Reshaping a minibinder for a Rhodoferax tetratricopeptide repeat protein

The target is a tetratricopeptide repeat protein from Rhodoferax sp.

Target sequence: MVLSHPLFVWEDAEKLVKGRDDAAGAYRIYYNRGTERASLGMLDAAVGDYQRAIVLNPDFAESFGNLGAAYAQLGVWDKAIAALRQAIKITDKSGRTFASAHGNLGTVYFRQGQWDSSVAAFTTALEISRTEGKEPTPRDIHGRAQAYEKSGDMQRAQADYRVSCRLANRGCDKVVH

Starting binder: MSKKLTLEELIKVIKELIEEVKKDPSVVLSPEFQEKMEDVNKQFSKVSSSDELFEKFYELAKLIKEAEEKLQ

The two are predicted to dock like this:
């Protein structure tokens, strides 16, 4: 097996996929280009790529999850929530879990000022990680700490800030000693 | 369908496409169907959103994939 170089510049991915419209796996080309575009801040272009990936493989929940994350970065909260809920629905049907989709919901609820919904969504993401034997995801534990703080639950906020500080140097200035 | 649609109108269009594919899966290969799908994708970005919109879009995408697999 030959280890491949990247076969093309991402801007050319659409031309390659059009020549292989019936090829298995074409959805990953659009998904991967969407992820690269999102990392470059090209969020509207990333949305288009994720939509194409969904049409080509609607059971690839990650396309819906990343679509939701892109909408969240664009500040389009209702689309972000709906896409993330669809991603979770797909994984629930297949008996899988999707921790990052729940964490992204936690972020969207926090940005909307829905502190209790934010706490609940981050808690679900963190419980999935714990059940898998993993350390808490720093973004999720730090996000829950912030949501607890905003909702006035300072004891739980402090406990979560201690964890996020230990794991990722996040929120250390919030820890009271 | 070059005119802007409301959310409810777009959901109705998607539901009609679902029924078209259920009645005759071969329509997914037609240029007319492909043009309708392109219009759906354009309208998708212009409307507000709901869980029903994403649910119906997912359902349509599954039917298209299943139809294409049967027609190989």
């Amino acid at each position: 097996m030959v280890l491949s170089h990247p076969l093309f510049v991402w801007e050319d991915a659409e031309k390659l996929v059009k020549g292989r419209d019936d090829a298995a796996g074409a959805y990953r080309i659009y998904y991967n280009r969407g992820t690269e575009r999102a990392s470059l801040g090209m969020l509207d272009a990333a949305v288009g790529d994720y939509q194409r990936a969904i049409v080509l493989n609607p059971d690839f929940a990650e396309s819906f999850g990343n679509l939701g994350a892109a909408y969240a970065q664009l500040g389009v909260w209702d689309k972000a929530i709906a896409a993330l809920r669809q991603a979770i629905k797909i994984t629930d049907k297949s008996g899988r879990t999707f921790a990052s989709a729940h964490g992204n919901l936690g972020t969207v609820y926090f940005r909307q000022g829905q502190w209790d919904s934010s706490v609940a969504a981050f808690t679900t993401a963190l419980e999935i990680s714990r059940t898998e034997g993993k350390e808490p995801t720093p973004r999720d534990i730090h996000g829950r700490a912030q949501a607890y703080e905003k909702s006035g639950d300072m004891q739980r906020a402090q406990a979560d800030y201690r964890v996020s500080c230990r794991l990722a140097n996040r929120g250390c200035d919030k820890v009271v000693h | 369908m070059s005119k802007k649609l409301t959310l409810e109108e777009l959901i109705k269009v998607i539901k009609e496409l679902i029924e078209e594919v259920k009645k005759d899966p071969s329509v997914v290969l037609s240029p007319e169907f492909q043009e309708k799908m392109e219009d759906v994708n354009k309208q998708f970005s212009k409307v507000s959103s709901s869980d029903e919109l994403f649910e119906k879009f997912y359902e349509l995408a599954k039917l298209i994939k299943e139809a294409e697999e049967k027609l190989q």

All structures and effects on binding described here come from computational prediction, not from laboratory measurement.

Problem: What does p.Phe54Met do in the binder's helix 4?

Solution: The prediction is essentially level, so the starting design remains the baseline. Methionine keeps the ring's contacts with target Phe64, Ala82 and Ala83 and trades Leu67 for Gln86, suggesting that this patch accepts either hydrophobic shape.

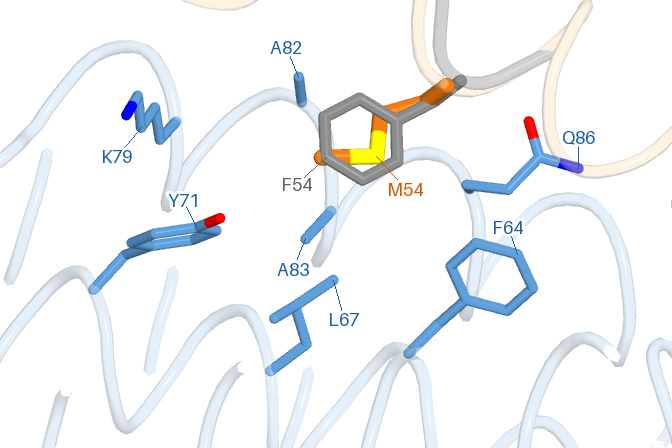
The p.Phe54Met site, with the old side chain gray, the new one orange, and target residues including Phe64, Leu67 and Gln86 blue. Only one of the repeated predictions is pictured each time, with dashes for its possible hydrogen bonds; the discussion ignores those that don't recur across predictions.

Problem: How does p.Val47Thr/p.Tyr58Phe fare?

Solution: It comes out behind in the prediction, with no reliable placement on the target. Binder Tyr58 lies against target Pro58, Phe64, Gln86 and Ile90 and hydrogen-bonds to Asp59. Losing its hydroxyl may matter, though the loop substitution at 47 could also contribute.

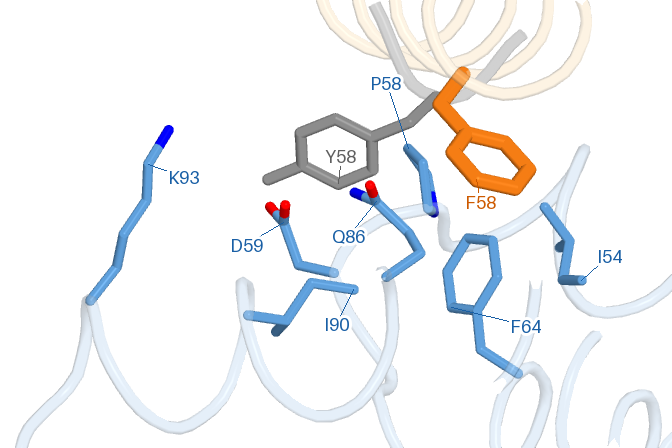
The p.Tyr58Phe site with target Pro58, Asp59, Phe64 and Ile90.

Problem: What about p.Asn41Ser/p.Asp51Leu/p.Glu55Gln, across helices 3 and 4?

Solution: The set is computed to be unfavorable, and its docking is uncertain. Binder Asp51 and Glu55 form salt bridges with target Arg85 and Lys89, respectively. Neutral replacements cannot pair those charges, a plausible cost.

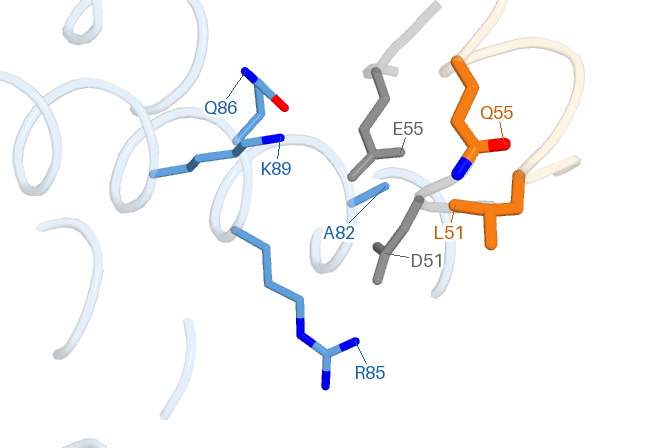
The p.Asp51Leu/p.Glu55Gln sites with target Arg85 and Lys89.

Problem: How does the loop before helix 4 take p.Ser50Phe?

Solution: The variant is inferior by the score. Serine only grazes target Ala82, and a bulky ring may not fit there, but no dependable complex emerges to confirm this.

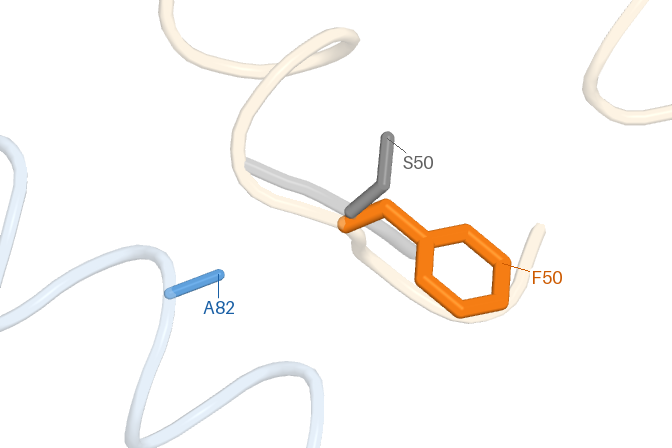
The p.Ser50Phe site beside target Ala82.

Problem: What follows from p.Val47Glu/p.Ser49His/p.Lys62Arg?

Solution: The prediction puts it behind and leaves its position unresolved. In the baseline, binder Val47 makes a backbone hydrogen bond with target Lys79, binder Ser49 rests against that lysine, and binder Lys62 pairs with target Asp59. Disturbing any of these could be responsible.

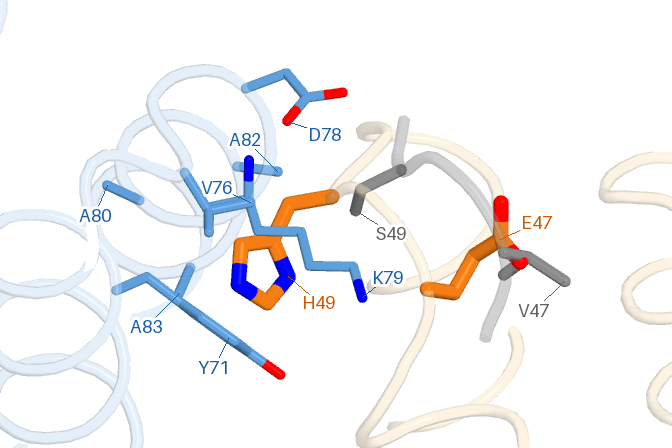
The p.Val47Glu/p.Ser49His sites, overlaid on the baseline pose, near target Asp78 and Lys79.

Problem: What does p.Phe57Tyr do in helix 4?

Solution: It is computed to be favorable and becomes the baseline. The ring still covers target Ile54 and Val55, while the added hydroxyl can account for a new hydrogen bond to the backbone of target Gln51. Binder Asn41 also engages Gln51 more closely. Adding polar bonds while preserving packing probably explains the gain.

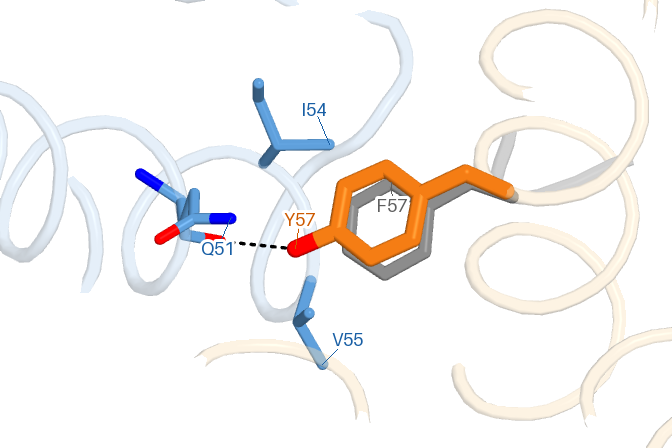
The p.Phe57Tyr site with target Gln51, Ile54 and Val55.

Problem: How does helix 3 respond to p.Asn41Thr/p.Phe44Glu?

Solution: This pair is far inferior by the score and cannot be placed with confidence. Binder Asn41 and Phe44 make backbone hydrogen bonds with target Gln51 and Lys79, respectively. Exchanging a large ring for a charge may unsettle the packing that supports them.

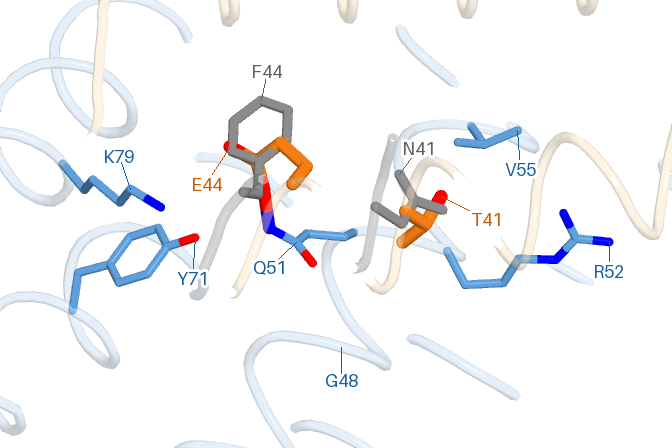
The p.Asn41Thr/p.Phe44Glu sites with target Gln51, Tyr71 and Lys79.

Problem: Where does p.Asp51Glu/p.Tyr58Leu/p.Gln72Arg land?

Solution: It comes out far behind in the prediction, without a trustworthy arrangement. Binder position 51 keeps its charge, and terminal Gln72 has no stable contact to lose. Suspicion therefore falls on Leu58, which lacks tyrosine's ring and hydroxyl, although this round does not isolate it.

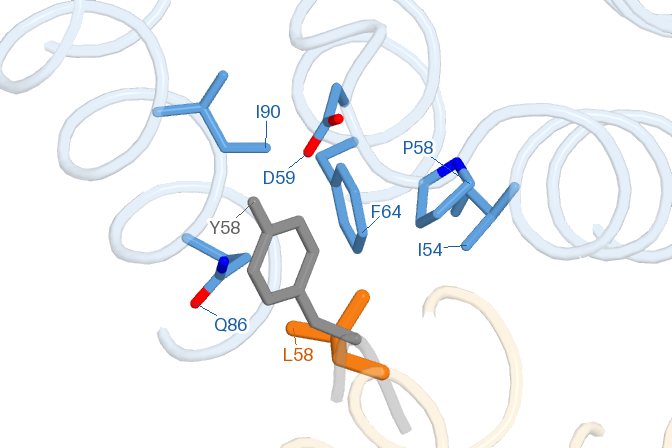
The p.Tyr58Leu site with target Pro58, Asp59, Phe64 and Ile90.

Problem: What comes of p.Leu29Asn/p.Asn41His, in helices 2 and 3?

Solution: The pair is superior by the score, and both substitutions carry forward. Binder His41 still leans on target Gln51 but loses asparagine's hydrogen bond, while position 29 makes no lasting target contact in either form. The contacts do not explain the gain.

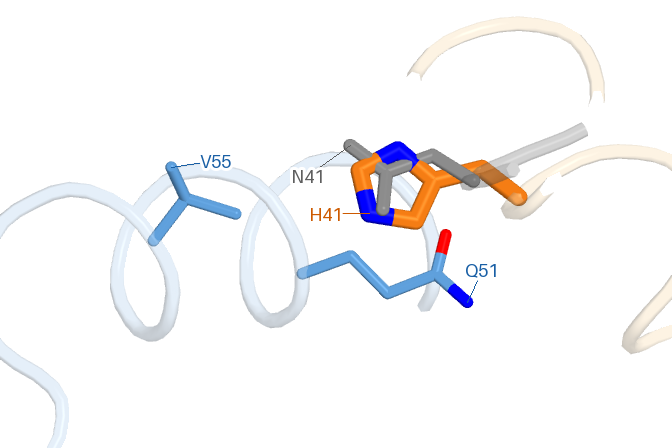
The p.Asn41His site with target Gln51 and Val55.

Problem: How does helix 4 take p.Asp51Pro/p.Ala61Tyr/p.Lys62Arg?

Solution: The combination is computed to be strongly unfavorable, leaving the binding mode unclear. Proline gives up the salt bridge to target Arg85, and tyrosine may crowd the spot where binder Ala61 meets target Ile54 and Pro58.

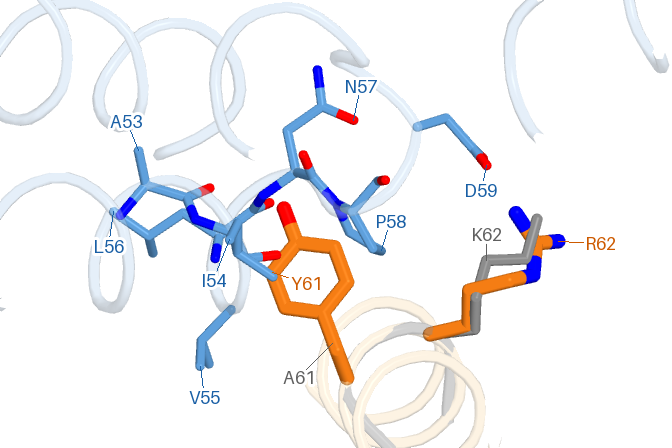
The p.Ala61Tyr/p.Lys62Arg sites, overlaid on the baseline pose, with target Ile54, Pro58 and Asp59.

Problem: What is the effect of p.Ile64Val, late in helix 4?

Solution: It falls far behind in the prediction. Isoleucine sits against target Val55, which valine, one carbon smaller, hardly reaches. That extra hydrophobic reach appears to matter greatly.

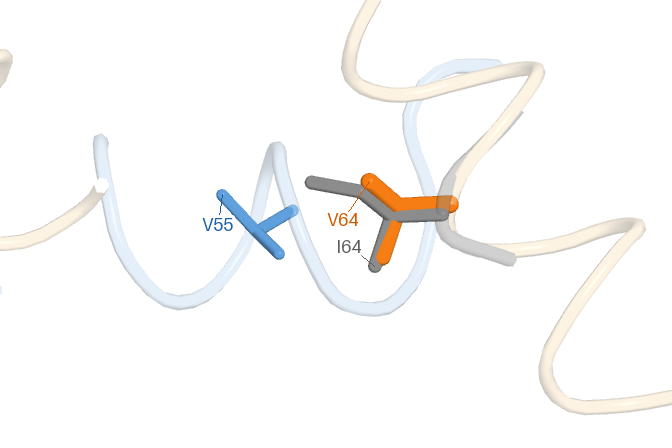
The p.Ile64Val site beside target Val55.

Problem: And p.Ser50Thr/p.Lys62Phe?

Solution: By the score it is much inferior, with no convincing docked structure. Binder Lys62 lies along target Pro58 and forms a salt bridge with Asp59. Phenylalanine cannot supply that charge, a likely cost, though the loop substitution may share the blame.

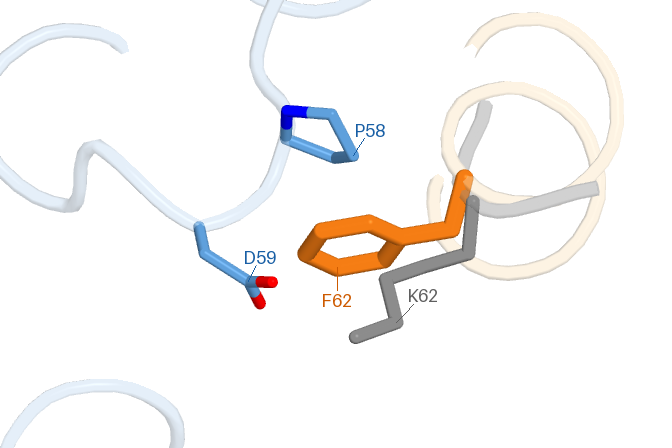
The p.Lys62Phe site, overlaid on the baseline pose, with target Pro58 and Asp59.

Problem: What happens with p.Ser45Ala/p.Lys46Glu/p.Phe54Met?

Solution: It comes out ahead in the prediction, and all three join the baseline. Binder Ala45 keeps the backbone hydrogen bond with target Lys79, which binder position 46 still only brushes. Binder Met54 trades target Phe64 and Leu67 for Gln86, and binder Ser49 loses its packing against target Asp78.

Because Met54 alone is neutral in the first round, the helix 3 substitutions may be responsible. Alanine favors helices, and glutamate replaces a positive charge near a target lysine.

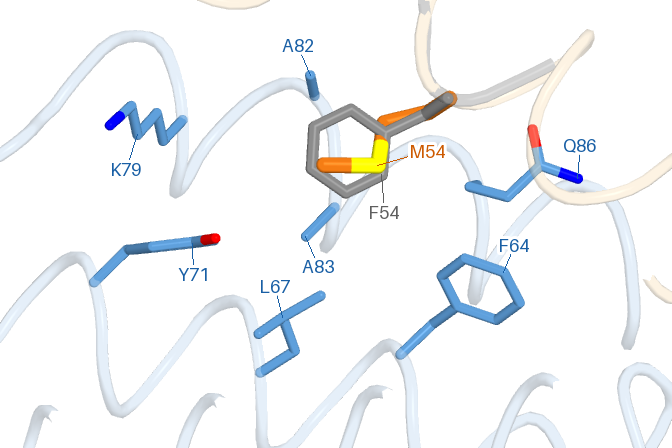
The p.Phe54Met site with target Phe64, Ala82, Ala83 and Gln86.

Problem: How does p.Ala61Leu/p.Gln72Ala compare?

Solution: It is computed to be highly unfavorable. Binder Leu61 still meets target Ile54 and Pro58, and position 72 stays unengaged. Despite some new packing elsewhere, binder Phe44 and Tyr57 lose their hydrogen bonds with target Lys79 and Gln51, and binder His41 shifts from target Gln51 to Val55. The larger leucine seems to push the interface out of alignment.

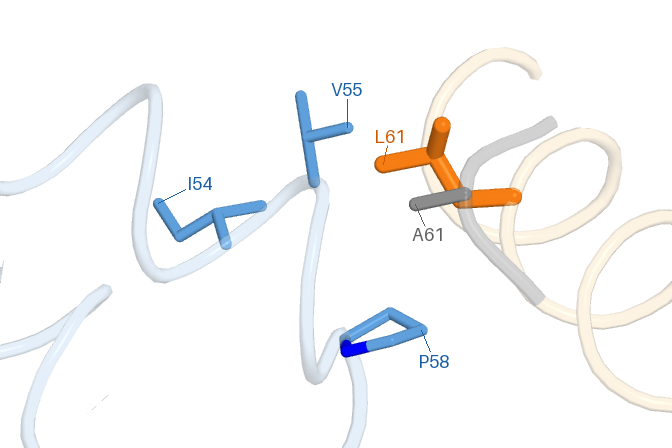
The p.Ala61Leu site with target Ile54, Val55 and Pro58.

Problem: What does p.Phe44Thr/p.Asp51Trp/p.Ala61Trp yield?

Solution: The variant is far inferior by the score, and its orientation is in doubt. It removes the ring at binder position 44, gives up the charge facing target Arg85, and adds bulk opposite target Ile54 and Pro58. Any of these could hurt.

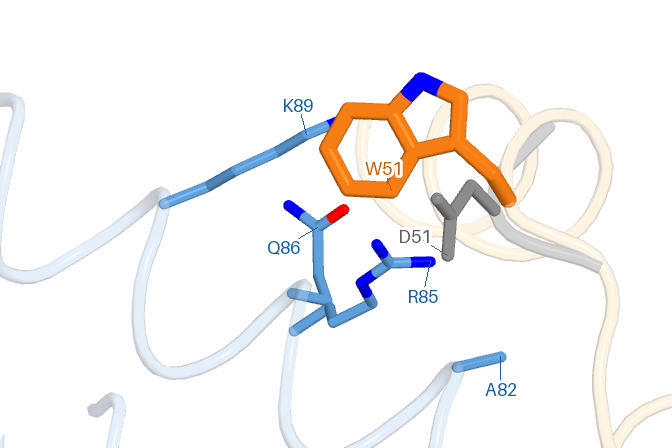
The p.Asp51Trp site, overlaid on the baseline pose, with target Ala82, Arg85 and Lys89.

Problem: What about p.Glu46Asp/p.Ser48Pro, where helix 3 enters the loop?

Solution: The prediction puts this pair ahead, and both are kept. Binder Asp46, like glutamate, only skims target Lys79, while binder Pro48 gains a faint contact with target Asp78. These contacts explain little, but proline may stiffen the loop in a useful shape.

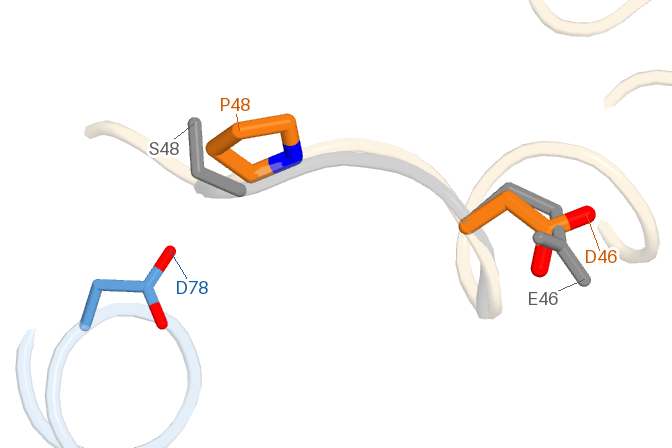
The p.Glu46Asp/p.Ser48Pro sites with target Asp78.

This last baseline is the best design overall, far superior to the start by the score and with a confidently predicted interface. It carries p.Leu29Asn/p.Asn41His/p.Ser45Ala/p.Lys46Asp/p.Ser48Pro/p.Phe54Met/p.Phe57Tyr.

Final binder: MSKKLTLEELIKVIKELIEEVKKDPSVVNSPEFQEKMEDVHKQFADVPSSDELMEKYYELAKLIKEAEEKLQ

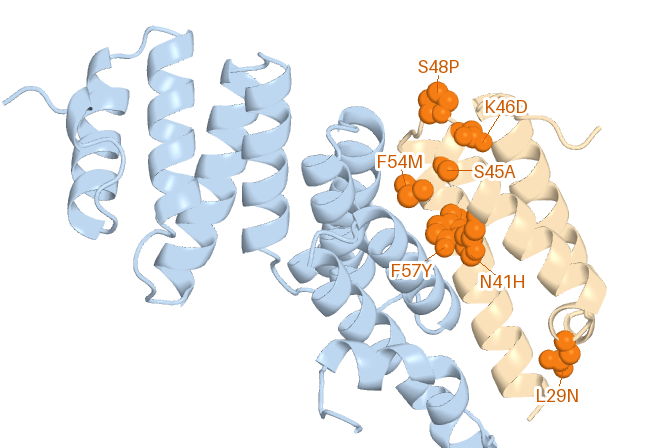
The final complex, with the target pale blue, the binder pale orange, and side chains that differ from the start as orange spheres.

The predictions favor an interface carried by the binder's helix 4, with two tyrosines that both pack and hydrogen-bond. Binder Tyr57 covers target Ile54, Val55 and Phe64 and bonds to the Gln51 backbone, while binder Tyr58 sits among target Pro58, Phe64, Gln86 and Ile90 and bonds to Asp59. Around them, the favored binder has methionine or phenylalanine at 54, a small alanine at 61 and the full reach of isoleucine at 64. Its Asp51 and Lys62 complement target Arg85 and Asp59.

Helix 3 and the following loop add a second grip. Binder His41 rests on target Gln51, and binder Phe44, Ala45 and Ser49 make backbone hydrogen bonds with target Lys79 or Asp78. An acidic residue at binder position 46 and proline at 48 accompany gains, though neither is tested alone.

In the binder, the predictions argue against shortening Ile64 or placing a large ring at 50. With less certainty, because these substitutions come in groups, they also disfavor enlarging Ala61, replacing Phe44 or Tyr58, and removing the charges at 51 and 62.